# Tuning a minibinder against a HIT domain-containing protein

The surface this minibinder covers on its target, a HIT domain-containing protein, is mostly loops, with hydrophobic side chains lying among polar groups. Two helices of the 70-residue binder rest against it.

Target sequence: MDCLFCKIINGEVPAQVVYEDKSVLAFLDLFPSNPGHVLVVPKKHCENLLDASGEDLRSLISVIPKIATAALKSVECEGFNLAVNNGQVAGQVIPHLHFHIVPRIEGDGHELFHGTRAKVEDLEEIKEKLRRNLSA

Starting binder: NDDEIIKIEADGKIYEMTRKEWKLYKEMISAMMKDNGDPDPTEEEIEENAKFLVLLFYEEMQEIKKKKAQ

In silico complex, binder last:
């Protein structure tokens, strides 16, 4: 199946490109959550954060601050969210790793994750499970 | 039939393209809508938003088509 973002990267379809280097392409989201919403993608196809090579991850994270700074200046706001949806359950529809840079404005109506205080025994249990899986 | 020239009206202007090109605009916008817009767009919504892509990208798409023909 043809990947839309690979087509954009290869020049087969156009996009509103704002940044490009050897490893990374960034272009505007056509359905922005707020003005200045940018998508940042690796040029090498991978499906999500777990599939990306360390080299691609370094390339992405090294340029994201510069792109975010430019977006904030361009839309005159002071903060942004950096988000990535990994897997359908988290809302990923296009199977090509893409980071969202979303400029934020006080009162813009977007909700963040909200949590509640956990029980001590639940925290201890999950801590042990995570430590085991990170050691495997 | 994919090579048939059709006319798409967007914002009061007429754009000529092949049926294949129109299908591509619809495929592009459908993926983008599902990713950060409406997760279940109707065909009518897809067509209206595809016209937005035509307004935005028609000239670039024609240049891409011309380069491929060479």
């Amino acid at each position: 199946m043809d990947c839309l973002f690979c087509k954009i990267i290869n020049g087969e379809v156009p996009a509103q490109v704002v940044y490009e280097d050897k490893s990374v392409l960034a272009f505007l989201d056509l359905f922005p959550s707020n003005p200045g919403h940018v998508l940042v993608v690796p040029k090498k196809h991978c499906e999500n954060l777990l599939d990306a090579s360390g080299e691609d991850l370094r390339s992405l994270i090294s340029v994201i601050p510069k792109i975010a700074t430019a977006a904030l200046k361009s839309v005159e706001c002071e903060g942004f969210n950096l988000a990535v949806n990994n897997g359908q359950v988290a809302g990923q529809v296009i199977p090509h790793l893409h980071f969202h840079i979303v400029p934020r404005i006080e009162g813009d109506g977007h909700e963040l994750f909200h949590g509640t205080r956990a029980k001590v025994e639940d925290l201890e249990e999950i801590k042990e499970k995570l430590r085991r899986n990170l050691s495997a | 039939n994919d090579d048939e020239i059709i006319k798409i009206e967007a914002d009061g202007k007429i754009y000529e393209m092949t049926r294949k090109e129109w299908k591509l605009y619809k495929e592009m916008i459908s993926a983008m809508m599902k990713d950060n817009g409406d997760p279940d767009p109707t065909e009518e919504e897809i067509e209206e938003n595809a016209k937005f892509l035509v307004l935005l990208f028609y000239e670039e798409m024609q240049e891409i088509k011309k380069k491929k023909a060479q």

All structures and binding outcomes here are computed predictions, not measurements. Each step modifies the parent, the best design so far. Residues belong to the binder unless marked as the target's.

## 1. Positions 32, 36, 38 and 48

Q: Do M32→L, N36→A, D38→F and E48→D add up to a gain in affinity?

A: No, predicted affinity is about unchanged, so the parent stays. L32 loses target F5, and A36 gives up hydrogen bonds to target S33 and the F31 backbone. New contacts may compensate: A36 and F38 meet target F31, and D35 bonds to the target V93 backbone.

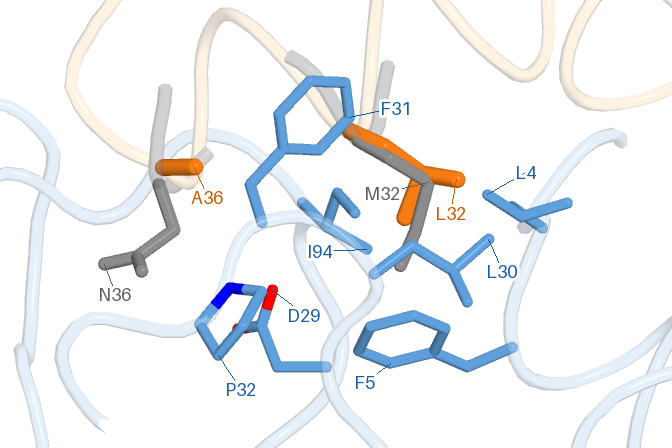
M32→L and N36→A near target L4, F5 and F31, with old side chains gray, new ones orange and target residues blue. Throughout, dashed lines are the polar contacts of just the one model drawn; the text counts only contacts that most of the models share.

## 2. Positions 24, 33, 49 and 56

Q: How does binding shift, if at all, with L24→M, M33→L, N49→L and L56→R?

A: Predicted binding shifts sharply downward, with no reliable placement for the binder. Putting charged arginine where L56 meets target Q16 is one possible cause.

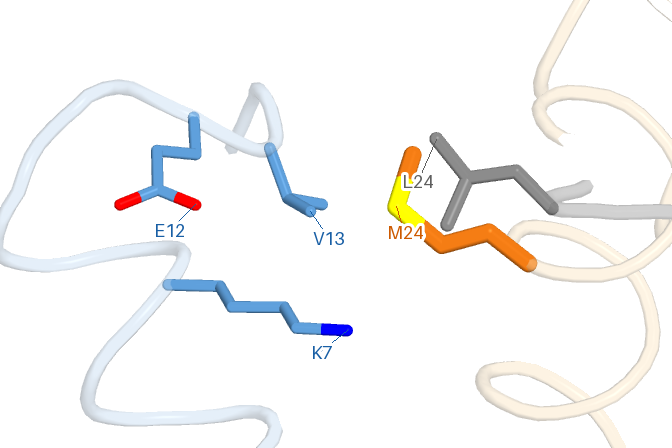
L24→M near target K7, E12 and V13.

## 3. Positions 60 and 68

Q: Should E60→Q with K68→L be considered a gain-of-binding variant?

A: No, it is predicted to lose binding. In helix 2, Q60 still touches target P14 and position 68 stays off the target. Distant N36 loses its hydrogen bond to target S33, but the local contacts offer no explanation.

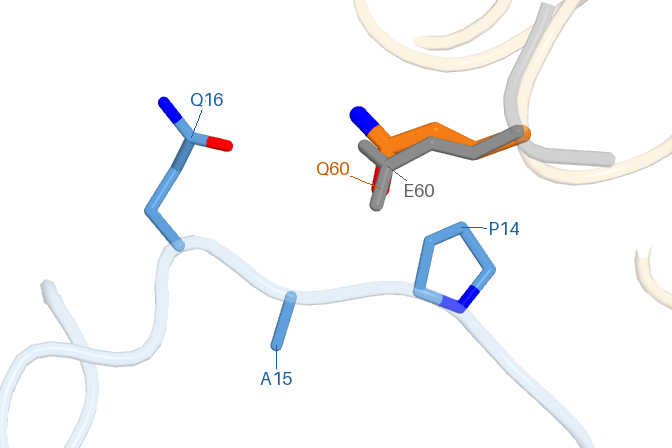
E60→Q near target P14, A15 and Q16.

## 4. Positions 34, 52, 57 and 61

Q: Assume K34→E, F52→Y, F57→L and M61→Q are introduced. Is binding predicted to drop?

A: Yes, steeply, and the complex becomes uncertain. The parent's F57 covers target P14, A15 and Q16, with M61 also against that proline. Smaller leucine and polar glutamine may cover this loop poorly.

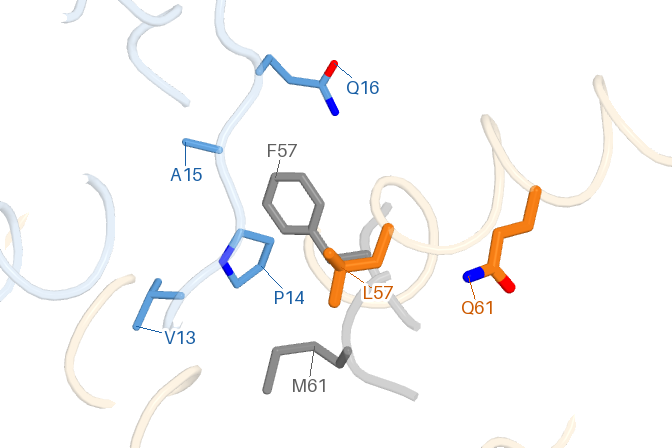
F57→L and M61→Q near target P14, A15 and Q16.

## 5. Positions 32, 53, 57 and 60

Q: Could M32→F, L53→M, F57→L and E60→F weaken the interaction?

A: Yes, severe weakening is predicted, with no dependable binding mode. The F57 ring is removed again, and rigid phenylalanine may crowd the space M32 fills among target L4, F5 and F31.

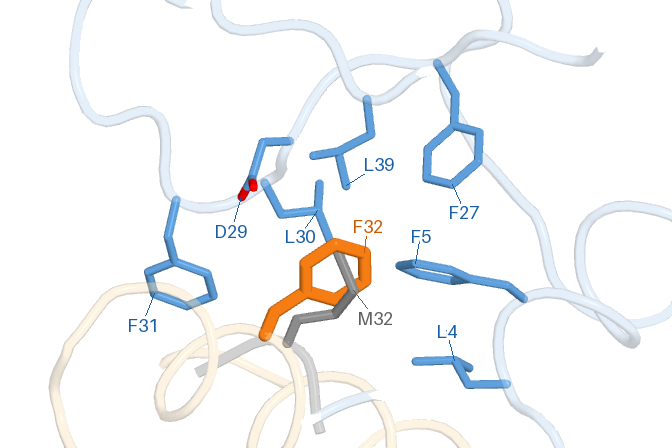
M32→F near target L4, F5 and F31.

## 6. Positions 24, 34, 49 and 52

Q: Are L24→I, K34→M, N49→D and F52→M a gain-of-affinity combination?

A: No, computed affinity holds about level, and the parent stays. Positions 24, 34 and 49 now only graze target V13, V93 and F31, respectively. Fresh contacts, M32 with target D29 and L53 with target L30, may offset that loosening.

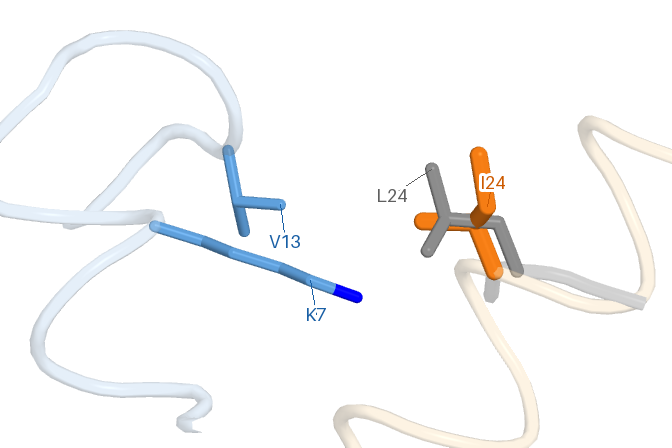
L24→I near target K7 and V13.

## 7. Positions 28, 35, 52 and 57

Q: Which way, if any, does binding move with M28→Y, D35→F, F52→I and F57→Y?

A: Far downward in the prediction, leaving no trustworthy structure. Phenylalanine cannot reproduce the hydrogen bond from D35 to target H98, and tyrosine may fit badly where M28 meets target L4 and V13.

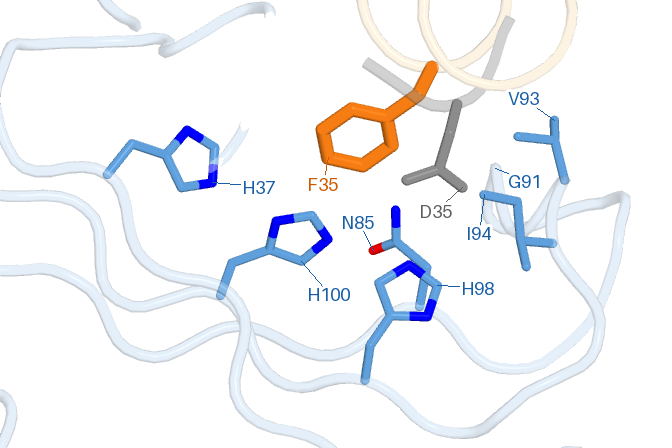
D35→F near target V93, I94 and H98.

## 8. Positions 31 and 37

Q: Does A31→V with G37→A count as a gain-of-binding variant?

A: No, modelled binding falls. V31 keeps target I94 and adds target L4, so lost contact is not the explanation. Valine's branching suits helices poorly, and the loop at 37, which is off the target, may need glycine's flexibility.

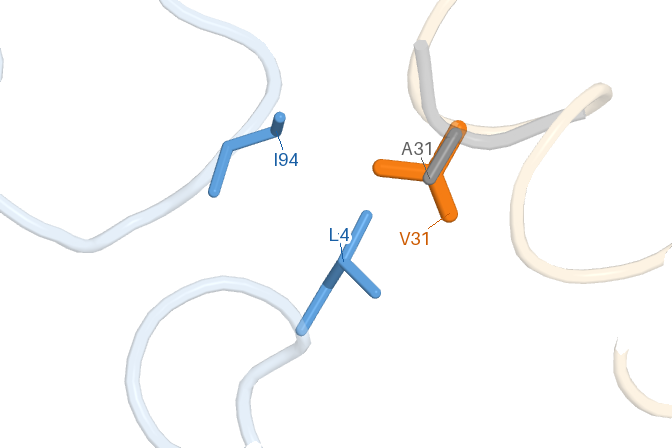
A31→V near target L4 and I94.

## 9. Positions 28, 33, 36 and 64

Q: Suppose M28→Y, M33→F, N36→M and I64→Y are made. Is binding predicted to drop?

A: Yes, heavily, and the binder's position becomes unclear. Aromatic rings may be too bulky where M28 and I64 meet target V13 and M33 meets target F31. Methionine also lacks the hydrogen-bonding amide of N36.

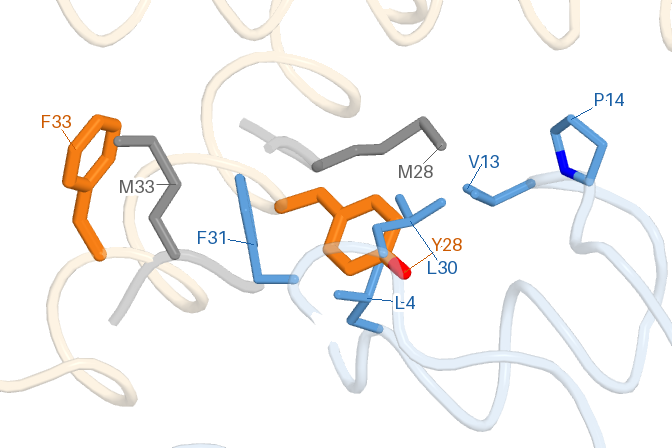
M28→Y and M33→F near target L4, V13 and F31.

## 10. Positions 35 and 49

Q: Could D35→E with N49→H weaken the interaction?

A: Yes, it is expected to. E35 keeps its bond to target H98 and adds bonds to the target V93 and I94 backbone, while H49 retains target F31. However, M32 loses target L4 and N36 loses target S33. The longer glutamate may displace helix 1.

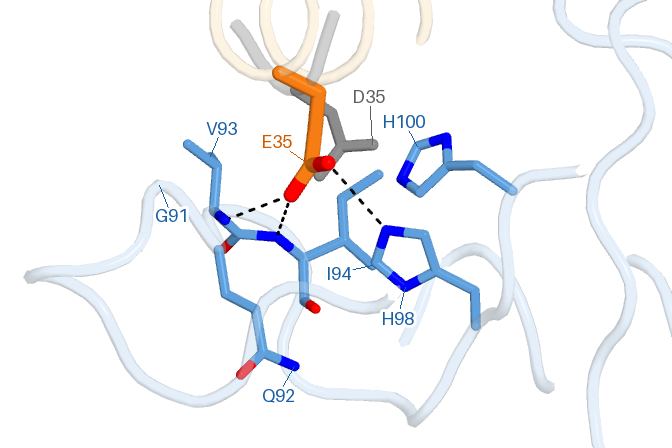
D35→E near target V93, I94 and H98.

## 11. Positions 20, 29, 36 and 65

Q: Are K20→G, I29→V, N36→A and K65→M a gain-of-affinity set?

A: Yes, predicted affinity improves, and this becomes the parent. A36 gives up asparagine's hydrogen bonds and, like V29, only brushes target F31. Meanwhile D35 bonds to the target V93 backbone, and L53 and L56 reach target L30. Smaller side chains may let the helices settle, though positions 20 and 65, both off the interface, could also contribute.

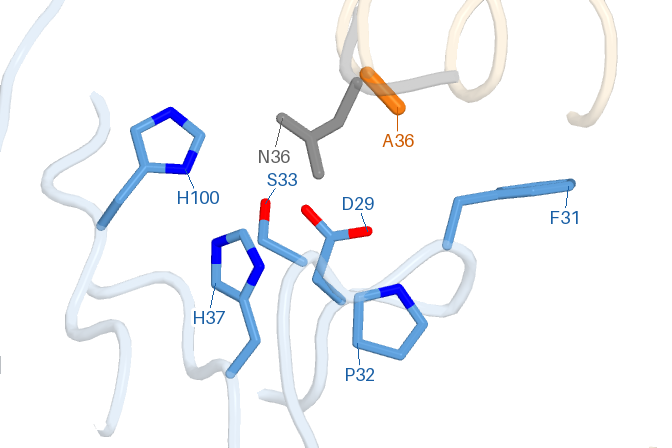
N36→A near target D29, F31 and S33.

## 12. Positions 32, 33, 35 and 64

Q: How does binding respond to M32→V, M33→Y, D35→E and I64→W?

A: It plunges in the prediction, and no convincing complex emerges. D35 already reaches target V93, I94 and H98, so glutamate may overshoot. Valine may underfill the space M32 occupies among target L4, L30 and F31.

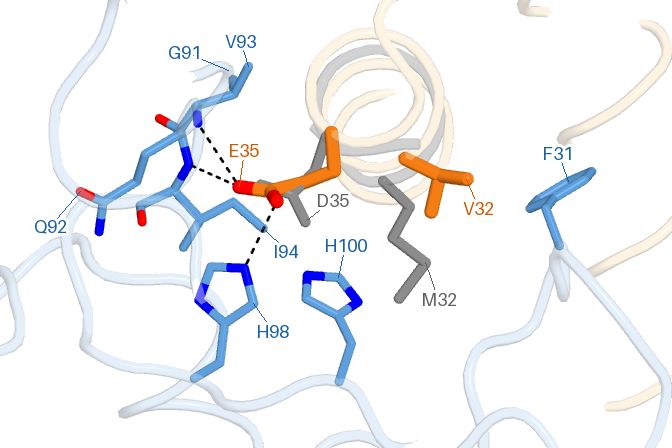
D35→E and M32→V near target F31, I94 and H98.

## 13. Positions 32 and 60

Q: Should M32→L with E60→Q be considered a gain-of-binding variant?

A: No, the predicted effect is roughly neutral, and the parent stays. L32 keeps target L4 and F31 but not L30, Q60 keeps target P14, and M28 loses target L4. Leucine seems an adequate hydrophobic stand-in.

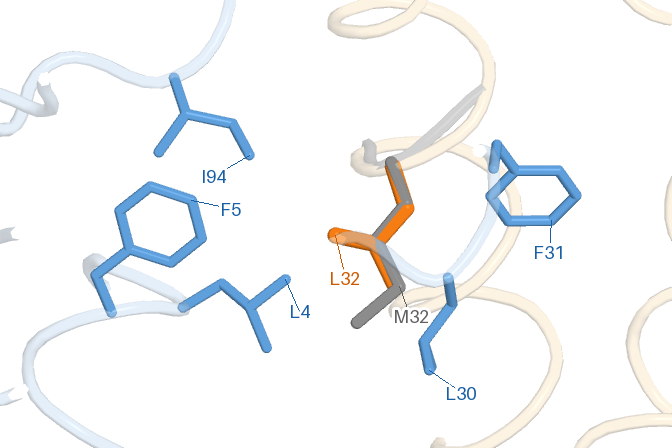
M32→L near target L4, L30 and F31.

## 14. Positions 49 and 57

Q: Assume N49→L and F57→A are introduced. Is binding predicted to drop?

A: Yes, drastically, with no clear docking arrangement. Alanine removes a ring spanning target P14, A15, Q16 and L30. That is the likelier cause, although N49→L, beside target F31, also appears in step 2's large loss.

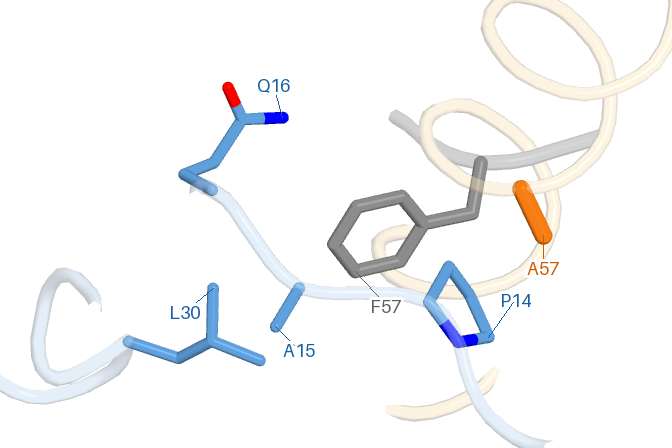
F57→A near target P14, A15, Q16 and L30.

## 15. Positions 31, 35, 36 and 57

Q: Could A31→W, D35→Y, A36→F and F57→M weaken the interaction?

A: Yes, the modelled interaction is much weaker and its geometry unresolved. Large rings probably crowd helix 1 against target I94 and F31, and the binder gives up both the D35 carboxylate and the F57 ring.

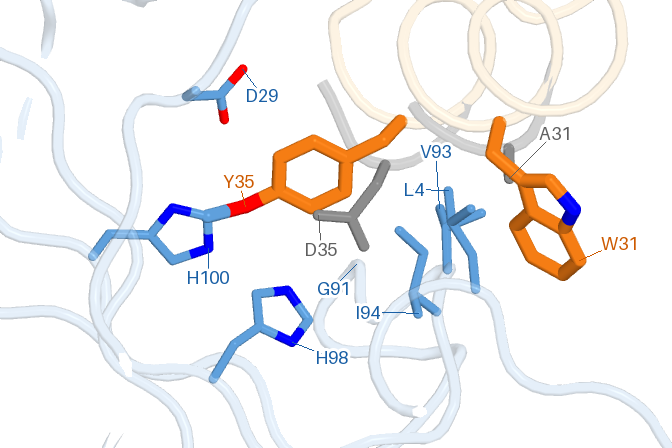
D35→Y and A31→W near target L4, I94 and H98.

## 16. Positions 24, 28, 34 and 64

Q: Do L24→K, M28→W, K34→S and I64→W bring a gain in affinity?

A: No, predicted affinity falls greatly, and the binder cannot be placed reliably. The parent's L24, M28 and I64 surround target V13, a hydrophobic cluster that a charge and two tryptophans could disrupt.

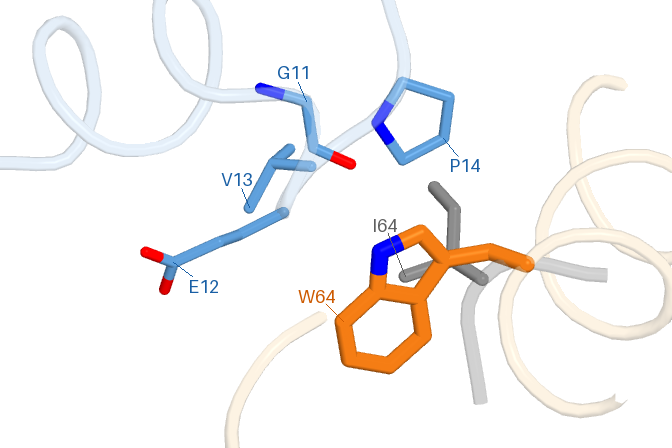
I64→W near target E12, V13 and P14.

## 17. Positions 24 and 64

Q: How does binding shift, if at all, with L24→E and I64→K?

A: Computed binding shifts far downward. K64 keeps isoleucine's contacts and even bonds to the target G11 backbone, but E24 leaves target V13. A31 also loses target I94, and L56 loses target Q16 and L30. Charges appear ill-suited to covering the target's nonpolar valine.

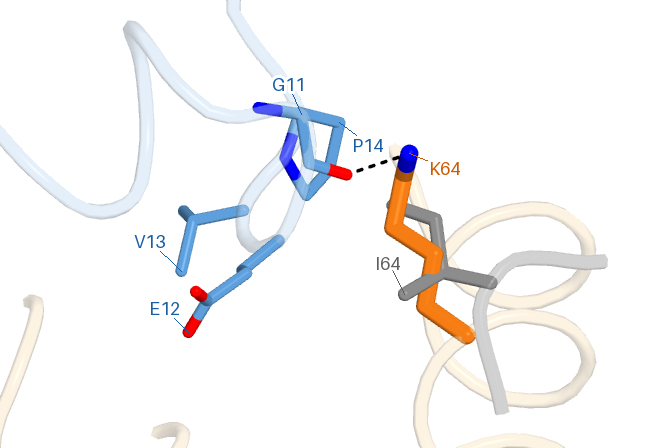
I64→K near target G11, E12, V13 and P14.

## 18. Positions 31 and 32

Q: Does A31→L with M32→L qualify as a gain-of-binding variant?

A: Yes, it gains predicted binding and becomes the parent. L31 bridges target L4 and I94, where alanine reaches only the latter. L32 holds target L4 and F31, while M28 loses target L4. Step 13, roughly neutral with M32→L, points toward L31 without isolating it. Valine reaches the same partners in step 8, but leucine generally suits a helix better.

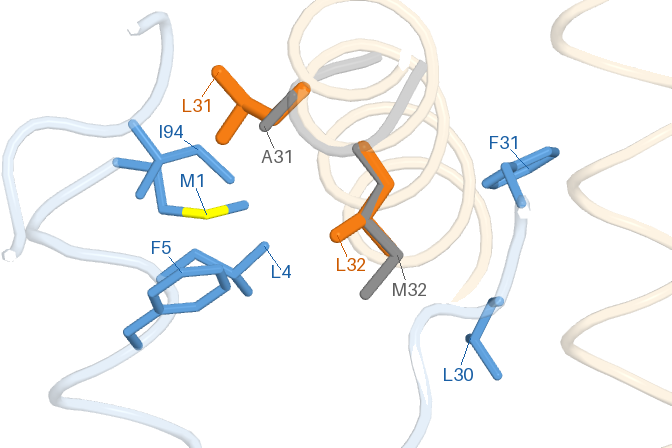
M32→L and A31→L near target L4, F31 and I94.

## 19. Positions 27 and 31

Q: Suppose E27→F and L31→Y are made. Is binding predicted to drop?

A: Yes, a drop is predicted, so the parent stays. Position 27 trades target M1 for target L4 and K7, while Y31 keeps only target I94. D35 loses its bonds to the target V93 and I94 backbone and sits near the like-charged target D29, suggesting that the rings push it out of place.

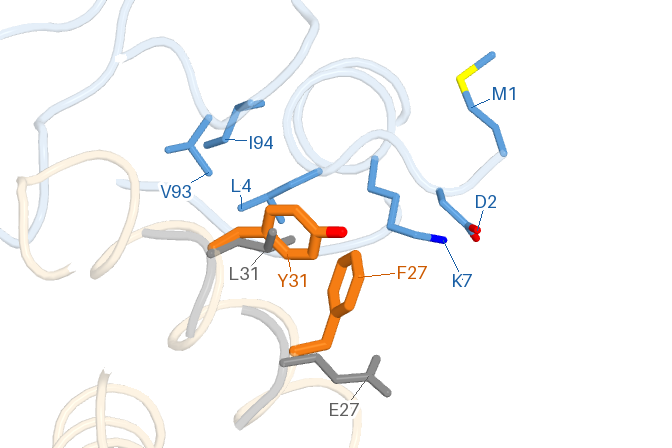
L31→Y and E27→F near target L4, K7 and I94.

## The resulting design

The best design comes from step 18: NDDEIIKIEADGKIYEMTRGEWKLYKEMVSLLMKDAGDPDPTEEEIEENAKFLVLLFYEEMQEIMKKKAQ

It carries K20→G, I29→V, A31→L, M32→L, N36→A and K65→M. Its predicted binding is far better than the starting binder's, and its interface is modelled with confidence.

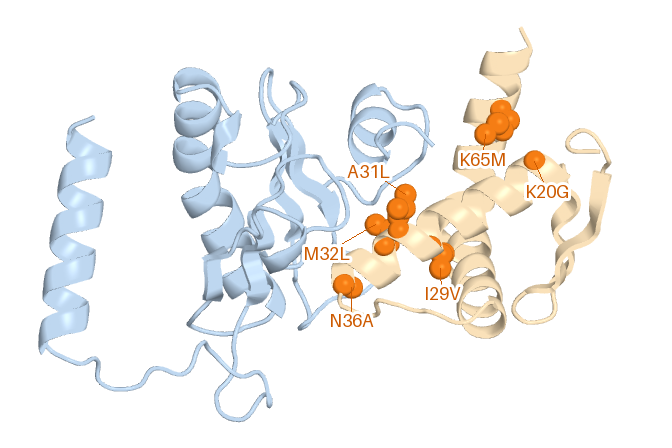
The final complex, with the target pale blue, the binder pale orange and side chains that differ from the start as orange spheres.

## What this target wants

On helix 1, the predictions favor medium-sized hydrophobic side chains: L24 and M28 on target V13, L31 between target L4 and I94, and L32 and M33 on target F31. They also favor a short acid, D35, hydrogen-bonded to target H98 and the target V93 and I94 backbone. Alanine suffices at 36.

On helix 2, they favor F57 across target P14, A15, Q16 and L30, supported by M61 on target P14 and I64 on target V13. Every variant replacing F57 fares far worse, though each carries other substitutions too.

The predictions argue against charges around target V13 and aromatic bulk at 28, 31, 32, 35 or 64, again on evidence from combined substitutions. Extra hydrogen bonds do not secure better predicted binding when hydrophobic packing is lost elsewhere.